Editing a nanobody against the endoribonuclease YbeY

The target is the bacterial endoribonuclease YbeY: MVIHHQYITLPYPEEKLLEIAEKIYRAEKISLRKKTNLILCSDYYIRKLNRQYRDIDKATDVLSFEIGDSDLMGEIYISLERAKVQAKRFGITYDDEIIRLFVHGMFHLQGYDHQDDKEREVMERKERKYIKL

The starting binder is a nanobody of 121 residues: QVQLVESGGGSVQAGGSLRLSCAASGVIGNILVMGWFRQAPGKQREFVAAIILSRGKTYYADSVKGRFTITRDNAKNTMYLQMDSLKPEDTAVYYCNALQLRSDDSIKVYWGQGTQVTVSS

Structure prediction before any mutation:
């Protein structure tokens, strides 16, 4: 996994994210050749992506691009500012919210989704193995 | 799933023109962006052109501005790349792609198999 920063200087739990990524790769039998790019960014940056790709001028917490290449699983964009706000609202730590969003993005990159209740239940069950909520 | 099929590649003399097509089929709802990339031998894949389907805004690489035009036919779910004033440097395999919104927080990227464009001096 490669971690990138775009317009953000907030702290994040790097060692835990790398450890969880390794656990997901092992448990889900993902080839070590497939890279995952994690982009930690500001509300400003992710809002621009939303406007550019979705024609929505609002910040979001996470955005995943499933690429499905032999060498690249995809990209996960997380707004650390949004994660901070959401952690307070949910009554959990900032680090735990970042981890939750990262795990959510990781399962999107594997093709999981939540368009209906059945799909959502399957995806949430997978995610719960890696988060403390 | 979305399938993308490119066509219209071939060989042409410098200064000539070609028109590439990219037909989208399958579950094609919620495609946000369609575009073209190209890859010459020994080089990295590079951006050529894109169109944002919701508002029709187009983007071009500097190397092709004024020579290439991206358009779409919504009725046929087909995107086109008109390539005029072709140069030997435009020789590459051209790939079409599409970005589909799967959910509020997930976009899936699809690629075609590519079509060869060869420009002779």
């Amino acid at each position: 996994m490669v971690i990138h920063h775009q317009y953000i200087t907030l702290p994040y739990p790097e060692e835990k994210l790398l450890e969880i990524a390794e656990k997901i790769y092992r448990a889900e039998k993902i080839s070590l050749r497939k890279k995952t790019n994690l982009i930690l960014c500001s509300d400003y940056y992710i809002r621009k992506l939303n406007r550019q790709y979705r024609d929505i001028d609002k910040a979001t917490d996470v955005l995943s691009f499933e690429i499905g290449d032999s060498d690249l699983m995809g990209e996960i964009y997380i707004s650390l500012e949004r994660a901070k706000v959401q952690a307070k609202r949910f009554g959990i730590t900032y680090d735990d919210e970042i981890i939750r969003l990262f795990v959510h993005g990781m399962f999107h990159l594997q093709g999981y989704d939540h368009q209906d209740d059945k799909e959502r239940e399957v995806m949430e069950r997978k995610e719960r193995k890696y988060i403390k909520l | 799933q979305v399938q993308l099929v490119e066509s219209g590649g071939g060989s042409v003399q410098a200064g000539g023109s070609l028109r590439l097509s990219c037909a989208a089929s399958g579950v094609i709802g919620n495609i946000l962006v369609m575009g073209w990339f190209r890859q010459a031998p020994g080089k990295q894949r590079e951006f050529v052109a894109a169109i944002i389907l919701s508002r029709g805004k187009t983007y071009y690489a500097d190397s092709v501005k004024g020579r290439f035009t991206i358009t779409r036919d919504n009725a046929k779910n087909t995107m086109y790349l008109q390539m005029d004033s072709l140069k030997p440097e435009d020789t590459a395999v051209y790939y079409c792609n599409a970005l589909q919104l799967r959910s509020d927080d997930s976009i899936k990227v699809y690629w075609g198999q590519g079509t060869q464009v060869t420009v002779s001096s």

The site centres on a target strand running from V62 to E66. Around it lie a helix carrying Y53 and R54, another carrying H104 and H108, and a loop with D113, H114 and Q115. The nanobody's third binding loop, CDR3, pairs with the strand backbone to backbone, while CDR1 meets the first helix. Numbering is sequential along each chain and follows no antibody scheme. None of these binders has been made or tested, so every structure and outcome is a prediction. Each mutant is built on the best design so far, the incumbent, and compared with it.

What does L99W do at the base of CDR3? The mutant ranks far lower than the start. The leucine rests against the target's Y53 and F65, and with tryptophan the binder cannot be placed reliably. The double ring may be too large for the space by those two aromatic residues.

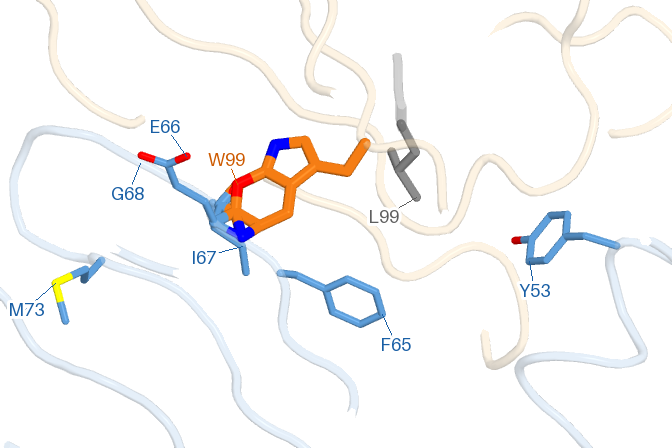
Binder edit L99W near target Y53 and F65, with the old side chain gray, the new one orange and target residues blue. The close-ups each come from a single predicted structure, whose polar contacts are dashed; some don't hold up in repeat predictions, and the text doesn't count them.

How does S106T, further along CDR3, fare? It is predicted to bind worse. Serine lies against the target's H108, whereas the threonine mutant has no dependable binding geometry. A branch so near the backbone may fit poorly here.

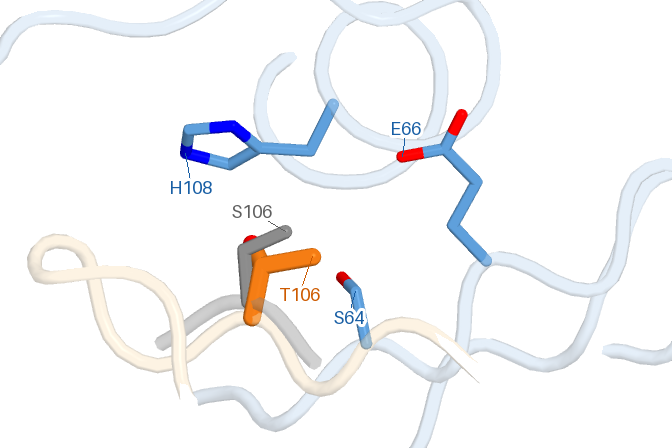
Binder edit S106T with target S64, E66 and H108.

What about S106Y at the same position? Predicted affinity rises sharply, and this mutant becomes the incumbent. Tyrosine still touches the target's H108, but also lies against D113 and hydrogen bonds to E66. Elsewhere, binder framework residue W111 gains a hydrogen bond to the backbone of target I67. Binder R102 loses its salt bridges to target E66 and D113, and binder I107 its contact with target L63. A broad ring with a polar tip apparently more than repays those losses.

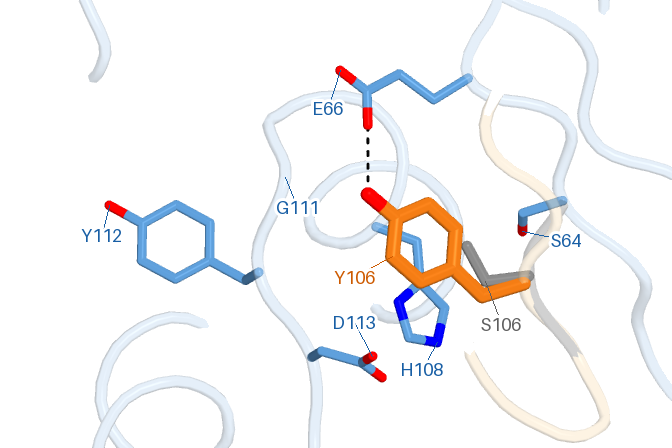
Binder edit S106Y with target E66, H108 and D113.

What happens when L101R puts a charge into CDR3? The ranking hardly moves, and the incumbent stays. Leucine's packing against target R54 gives way to two positive charges close together, and binder R55 loses its salt bridge to target D55. Both changes look unfavorable, so the contacts do not explain the tie.

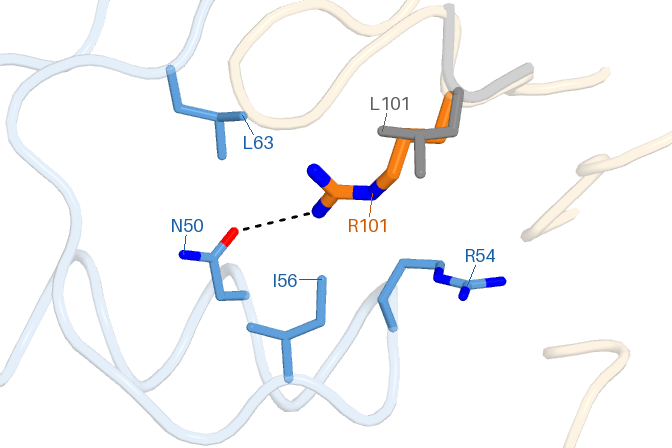
Binder edit L101R with target N50, R54 and I56.

Does S103N, also in CDR3, change the prediction? It is predicted to be tolerated, without a gain, and is not kept. Serine hydrogen bonds to target D113; the longer asparagine keeps that bond and also touches and bonds to target H114. Binder R102 regains its salt bridge to D113, but binder D105 loses its bond to H114, so the changes may cancel.

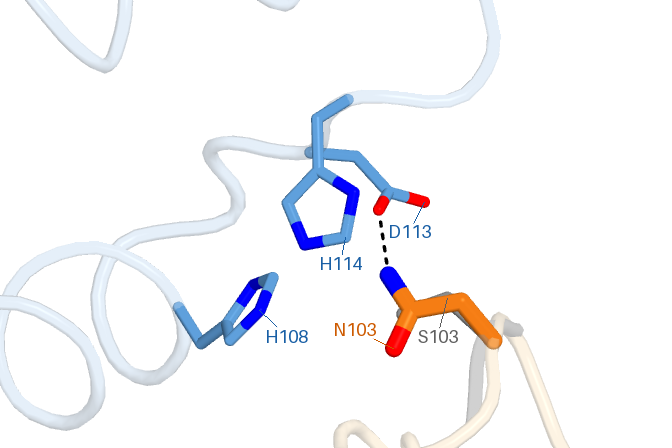
Binder edit S103N with target H108, D113 and H114.

Where does L101R/Y106F rank? Lower than the incumbent. Binder R101 again sits close to the like charge of target R54, and the salt bridges from binder R55 to target D55 and binder D104 to target R54 disappear. Phenylalanine contacts the target's S64, E66, H108 and D113 but cannot hydrogen bond to E66. Since L101R alone is neutral, the missing hydroxyl is the likelier cause, though the edits may interact.

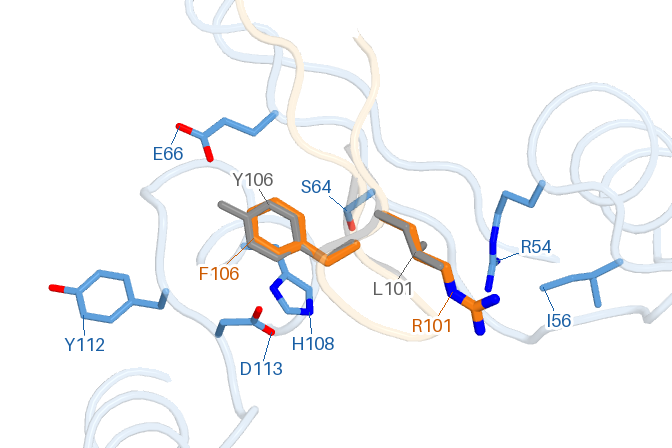
Binder edits L101R/Y106F with target R54, E66, H108 and D113.

And if those positions take L101V/Y106R? Predicted affinity falls steeply. The incumbent has leucine against target R54 and tyrosine against target H108 and D113, while the mutant yields no trustworthy complex. Arginine might seem suited to the target's acidic E66 and D113, but it lacks the ring, and valine reaches less far than leucine. Either edit could be responsible.

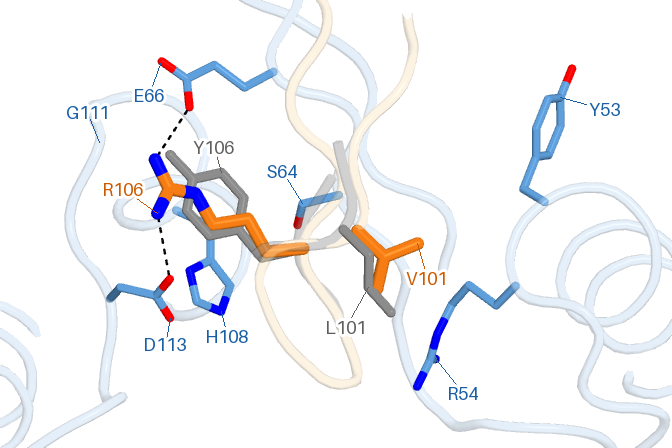
Binder edits L101V/Y106R with target R54, E66, H108 and D113.

What comes of two new leucines in CDR3, S103L/K108L? The pair is predicted to be severely damaging, and the binder's placement becomes uncertain. Binder S103 normally bonds to target D113, and binder K108 lies along target E66. Leucine offers these acidic partners neither a hydrogen bond nor a positive charge, a plausible cost at either position.

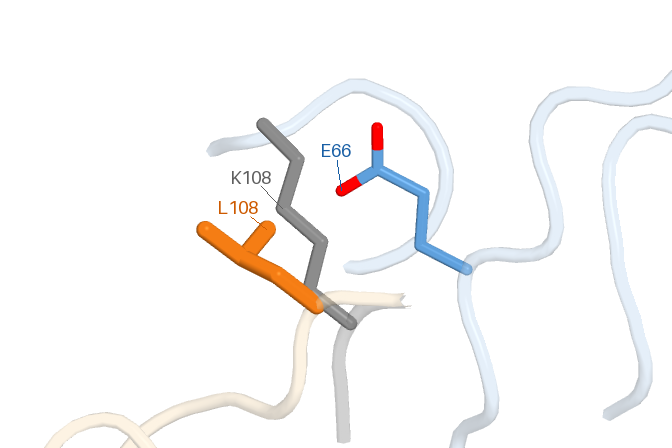
Binder edit K108L beside target E66, with the mutant laid onto the incumbent's pose.

How does the CDR3 edit R102Y compare? It is predicted to bind far worse. The hydrogen bond to target Q115 survives, since it uses the binder's backbone. Further away, binder L99 loses target F65 and binder W111 loses its bond to target I67, while binder Y106 gains a bond to the backbone of target H108 and binder I107 meets target R54. This suggests a shifted loop, though the local contacts do not explain so large a drop.

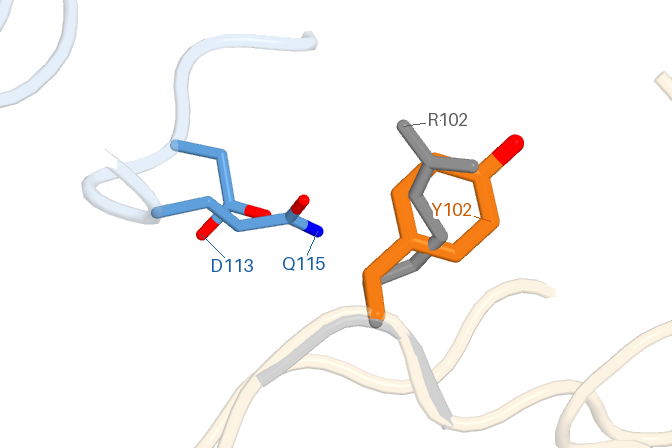
Binder edit R102Y with target D113 and Q115.

What does G29F do in CDR1? Predicted affinity is essentially unchanged, and the incumbent stands. Neither glycine nor phenylalanine makes a lasting contact with the target, so the added ring presumably has nothing to work with.

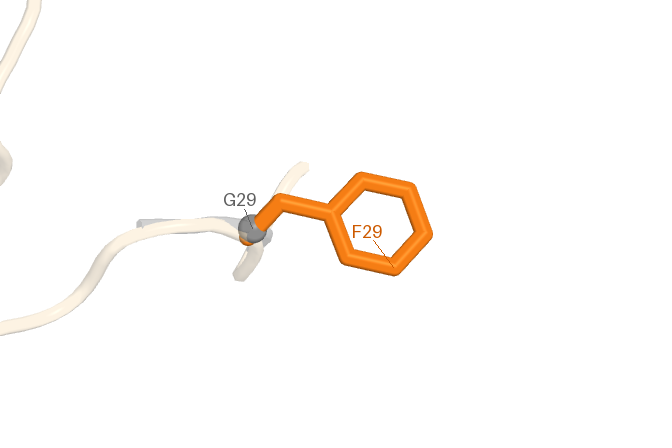
Binder edit G29F, with no target residue near enough to draw.

What follows from L32F/D104W, which adds rings to CDR1 and CDR3? The mutant ranks about level and is set aside. Binder F32 keeps leucine's contact with target R54 and adds Y53. Binder W104 keeps a backbone hydrogen bond to target R54 but trades aspartate's salt bridge with it for packing against target T60. Binder I107 regains target L63, while binder L99 loses target Y53 and F65. New packing seems to come at the expense of old.

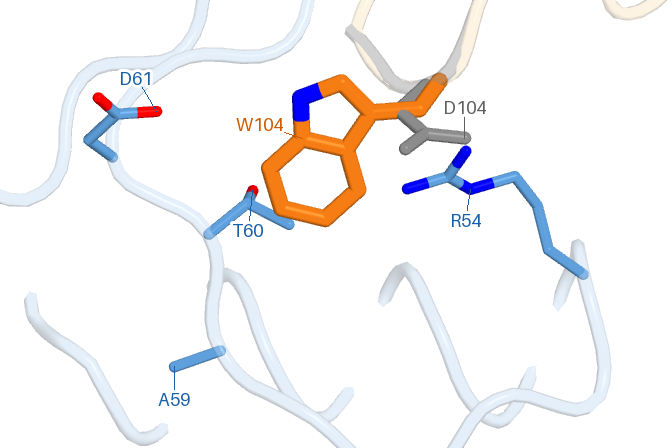
Binder edit D104W with target R54, T60 and D61.

How about I52F/S103A, in CDR2 and CDR3? The pair is predicted to bind about as well as the incumbent, which remains. Isoleucine only grazes target Q52, whereas phenylalanine settles against both Q52 and Y53. Alanine gives up serine's hydrogen bond to target D113, though binder R102 recovers its salt bridge there, and binder L32 leaves target R54. The serine's bond appears dispensable, at least in this company.

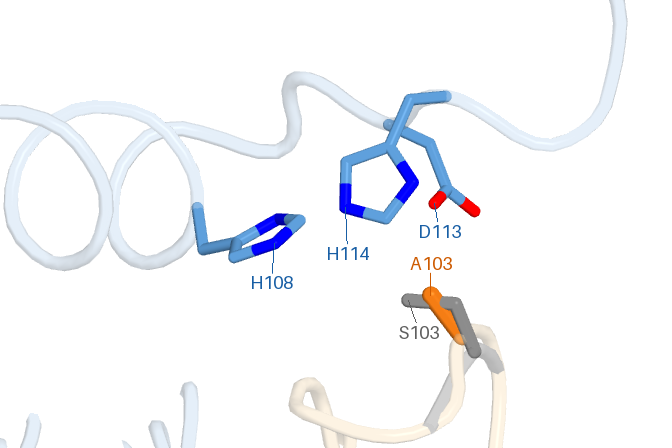
Binder edit S103A with target H108, D113 and H114.

What is the effect of two serines, R102S/Y106S? This mutant ranks far lower, with no convincing placement on the target. It removes the tyrosine that engages target E66, H108 and D113, and shortens the residue whose backbone bonds to target Q115. Undoing S106Y probably accounts for much of the fall, while the share of R102S is unknown.

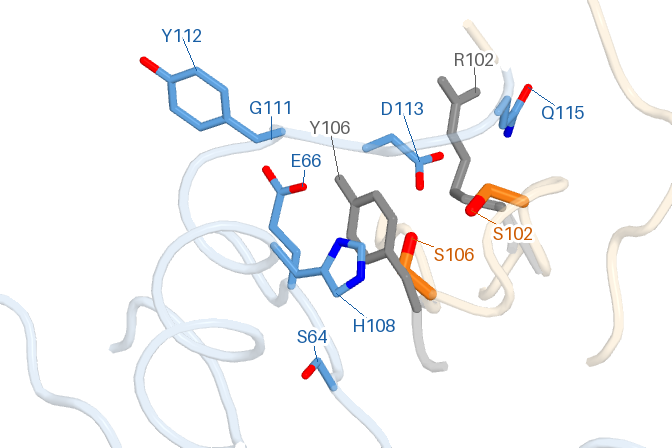
Binder edits R102S/Y106S laid onto the incumbent's pose, with target E66, H108, D113 and Q115.

What happens when two earlier edits meet in L101R/D104W? The combination is predicted to be advantageous and becomes the incumbent. Binder L101 and D104 both engage target R54, but their replacements find other partners. R101 hydrogen bonds to target N50, lies against D55 and I56, and forms a salt bridge with D55, while W104 rests on target T60 and D61. Binder L32 moves from target R54 to Y53 and D55, and binder S54 bonds to the backbone of Y53. Binder R55 loses its bridge to D55, and binder L99 its contact with Y53. Since L101R alone gives no gain, nor does D104W beside L32F, the edits may cooperate, with the arginine now meeting an opposite charge.

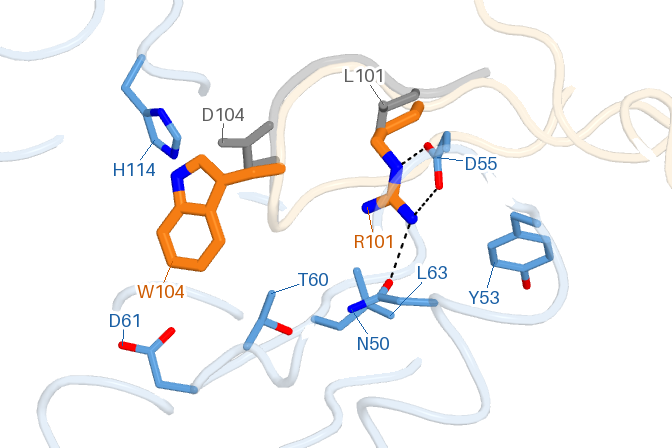
Binder edits L101R/D104W with target N50, D55, T60 and D61.

What does D105P do in the middle of CDR3? It is predicted to be highly damaging, and no reliable complex emerges. Aspartate touches the target's V62, hydrogen bonds to its H104, H108 and H114, and pairs backbone to backbone with its S64. Proline has neither a carboxylate nor a backbone NH, so it probably disrupts both the histidine contacts and the strand pairing.

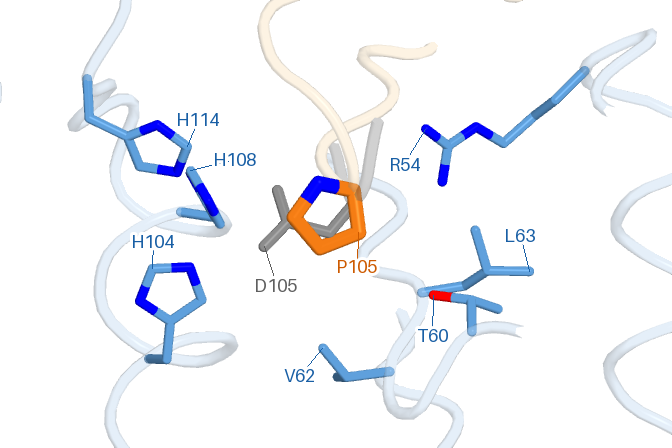
Binder edit D105P with target V62, H104, H108 and H114.

How does V33A/S103N, spanning CDR1 and CDR3, fare? It ranks higher and takes over as incumbent. Alanine keeps valine's contact with target Y53, and binder I52 and L99 now reach that ring too, perhaps because the smaller residue makes room. Asparagine keeps serine's bond to target D113 and adds bonding and packing with target H114, which binder W104 also meets. S103N is neutral on an earlier background and V33A is untested alone, so neither can take sole credit.

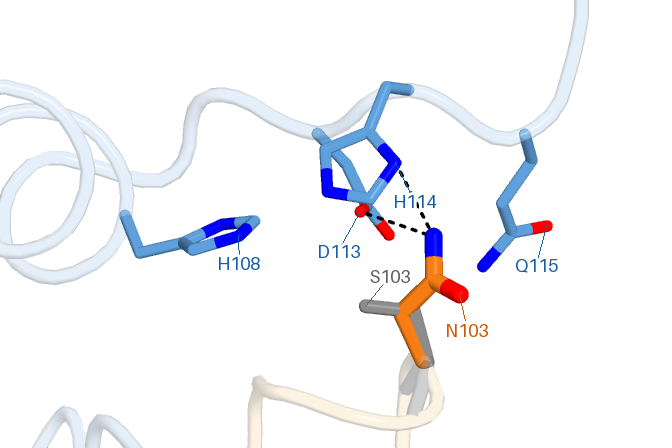
Binder edit S103N with target D113, H114 and Q115.

What about R102Y/I107R, both in CDR3? Predicted affinity falls a long way, and the binder has no well-defined position. In the incumbent, R102 bonds through its backbone to target Q115, and I107 sits on target L63 and F65 while pairing with the backbone of S64 and E66. A charge should suit that hydrophobic patch poorly, but R102Y is already very damaging on its own in an earlier prediction, so the blame cannot be divided.

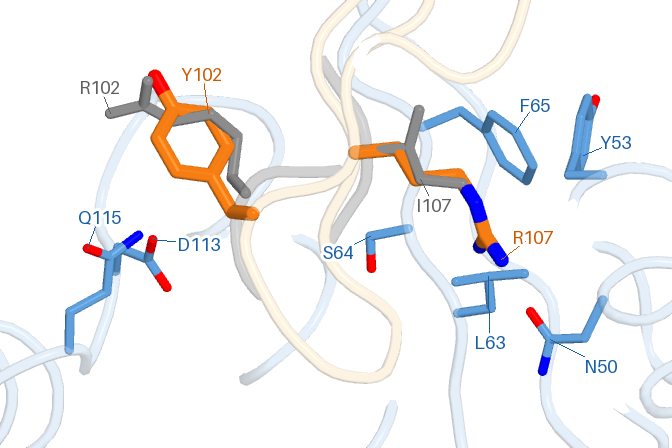
Binder edits R102Y/I107R laid onto the incumbent's pose, with target L63, F65 and Q115.

The best design overall carries V33A/L101R/S103N/D104W/S106Y, ranks far higher than the start and has a confidently predicted interface: QVQLVESGGGSVQAGGSLRLSCAASGVIGNILAMGWFRQAPGKQREFVAAIILSRGKTYYADSVKGRFTITRDNAKNTMYLQMDSLKPEDTAVYYCNALQRRNWDYIKVYWGQGTQVTVSS

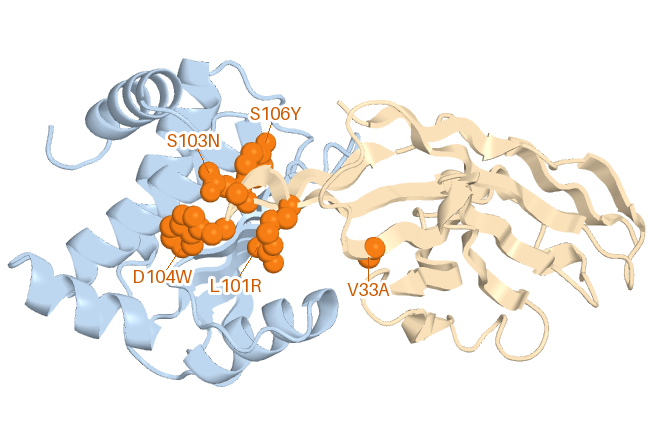
The whole final complex, with the target pale blue, the binder pale orange and side chains that differ from the start as orange spheres.

What, then, does YbeY want from a binder? The predictions favor a CDR3 that pairs with the target's S64 and E66 through the backbones of binder residues 105, 107 and 109. Along that stretch, the best design keeps an aspartate at 105 for the target's three histidines, a hydrophobic residue at 107 for its L63 and F65, and a lysine at 108 for its E66. The clearest single gain is tyrosine at binder position 106, whose ring meets target H108 and D113 and whose hydroxyl can reach E66.

Around this core, the predictions favor two pairs in the binder: arginine at 101 with tryptophan at 104, facing target N50 and the T60 loop, and alanine at 33 with asparagine at 103, facing target Y53 and the D113 loop. Modest aliphatic side chains at binder positions 32, 52 and 99 complete the packing around Y53. The predictions argue against tryptophan at 99, tyrosine at 102, proline at 105, leucines at both 103 and 108, and giving up the tyrosine at 106.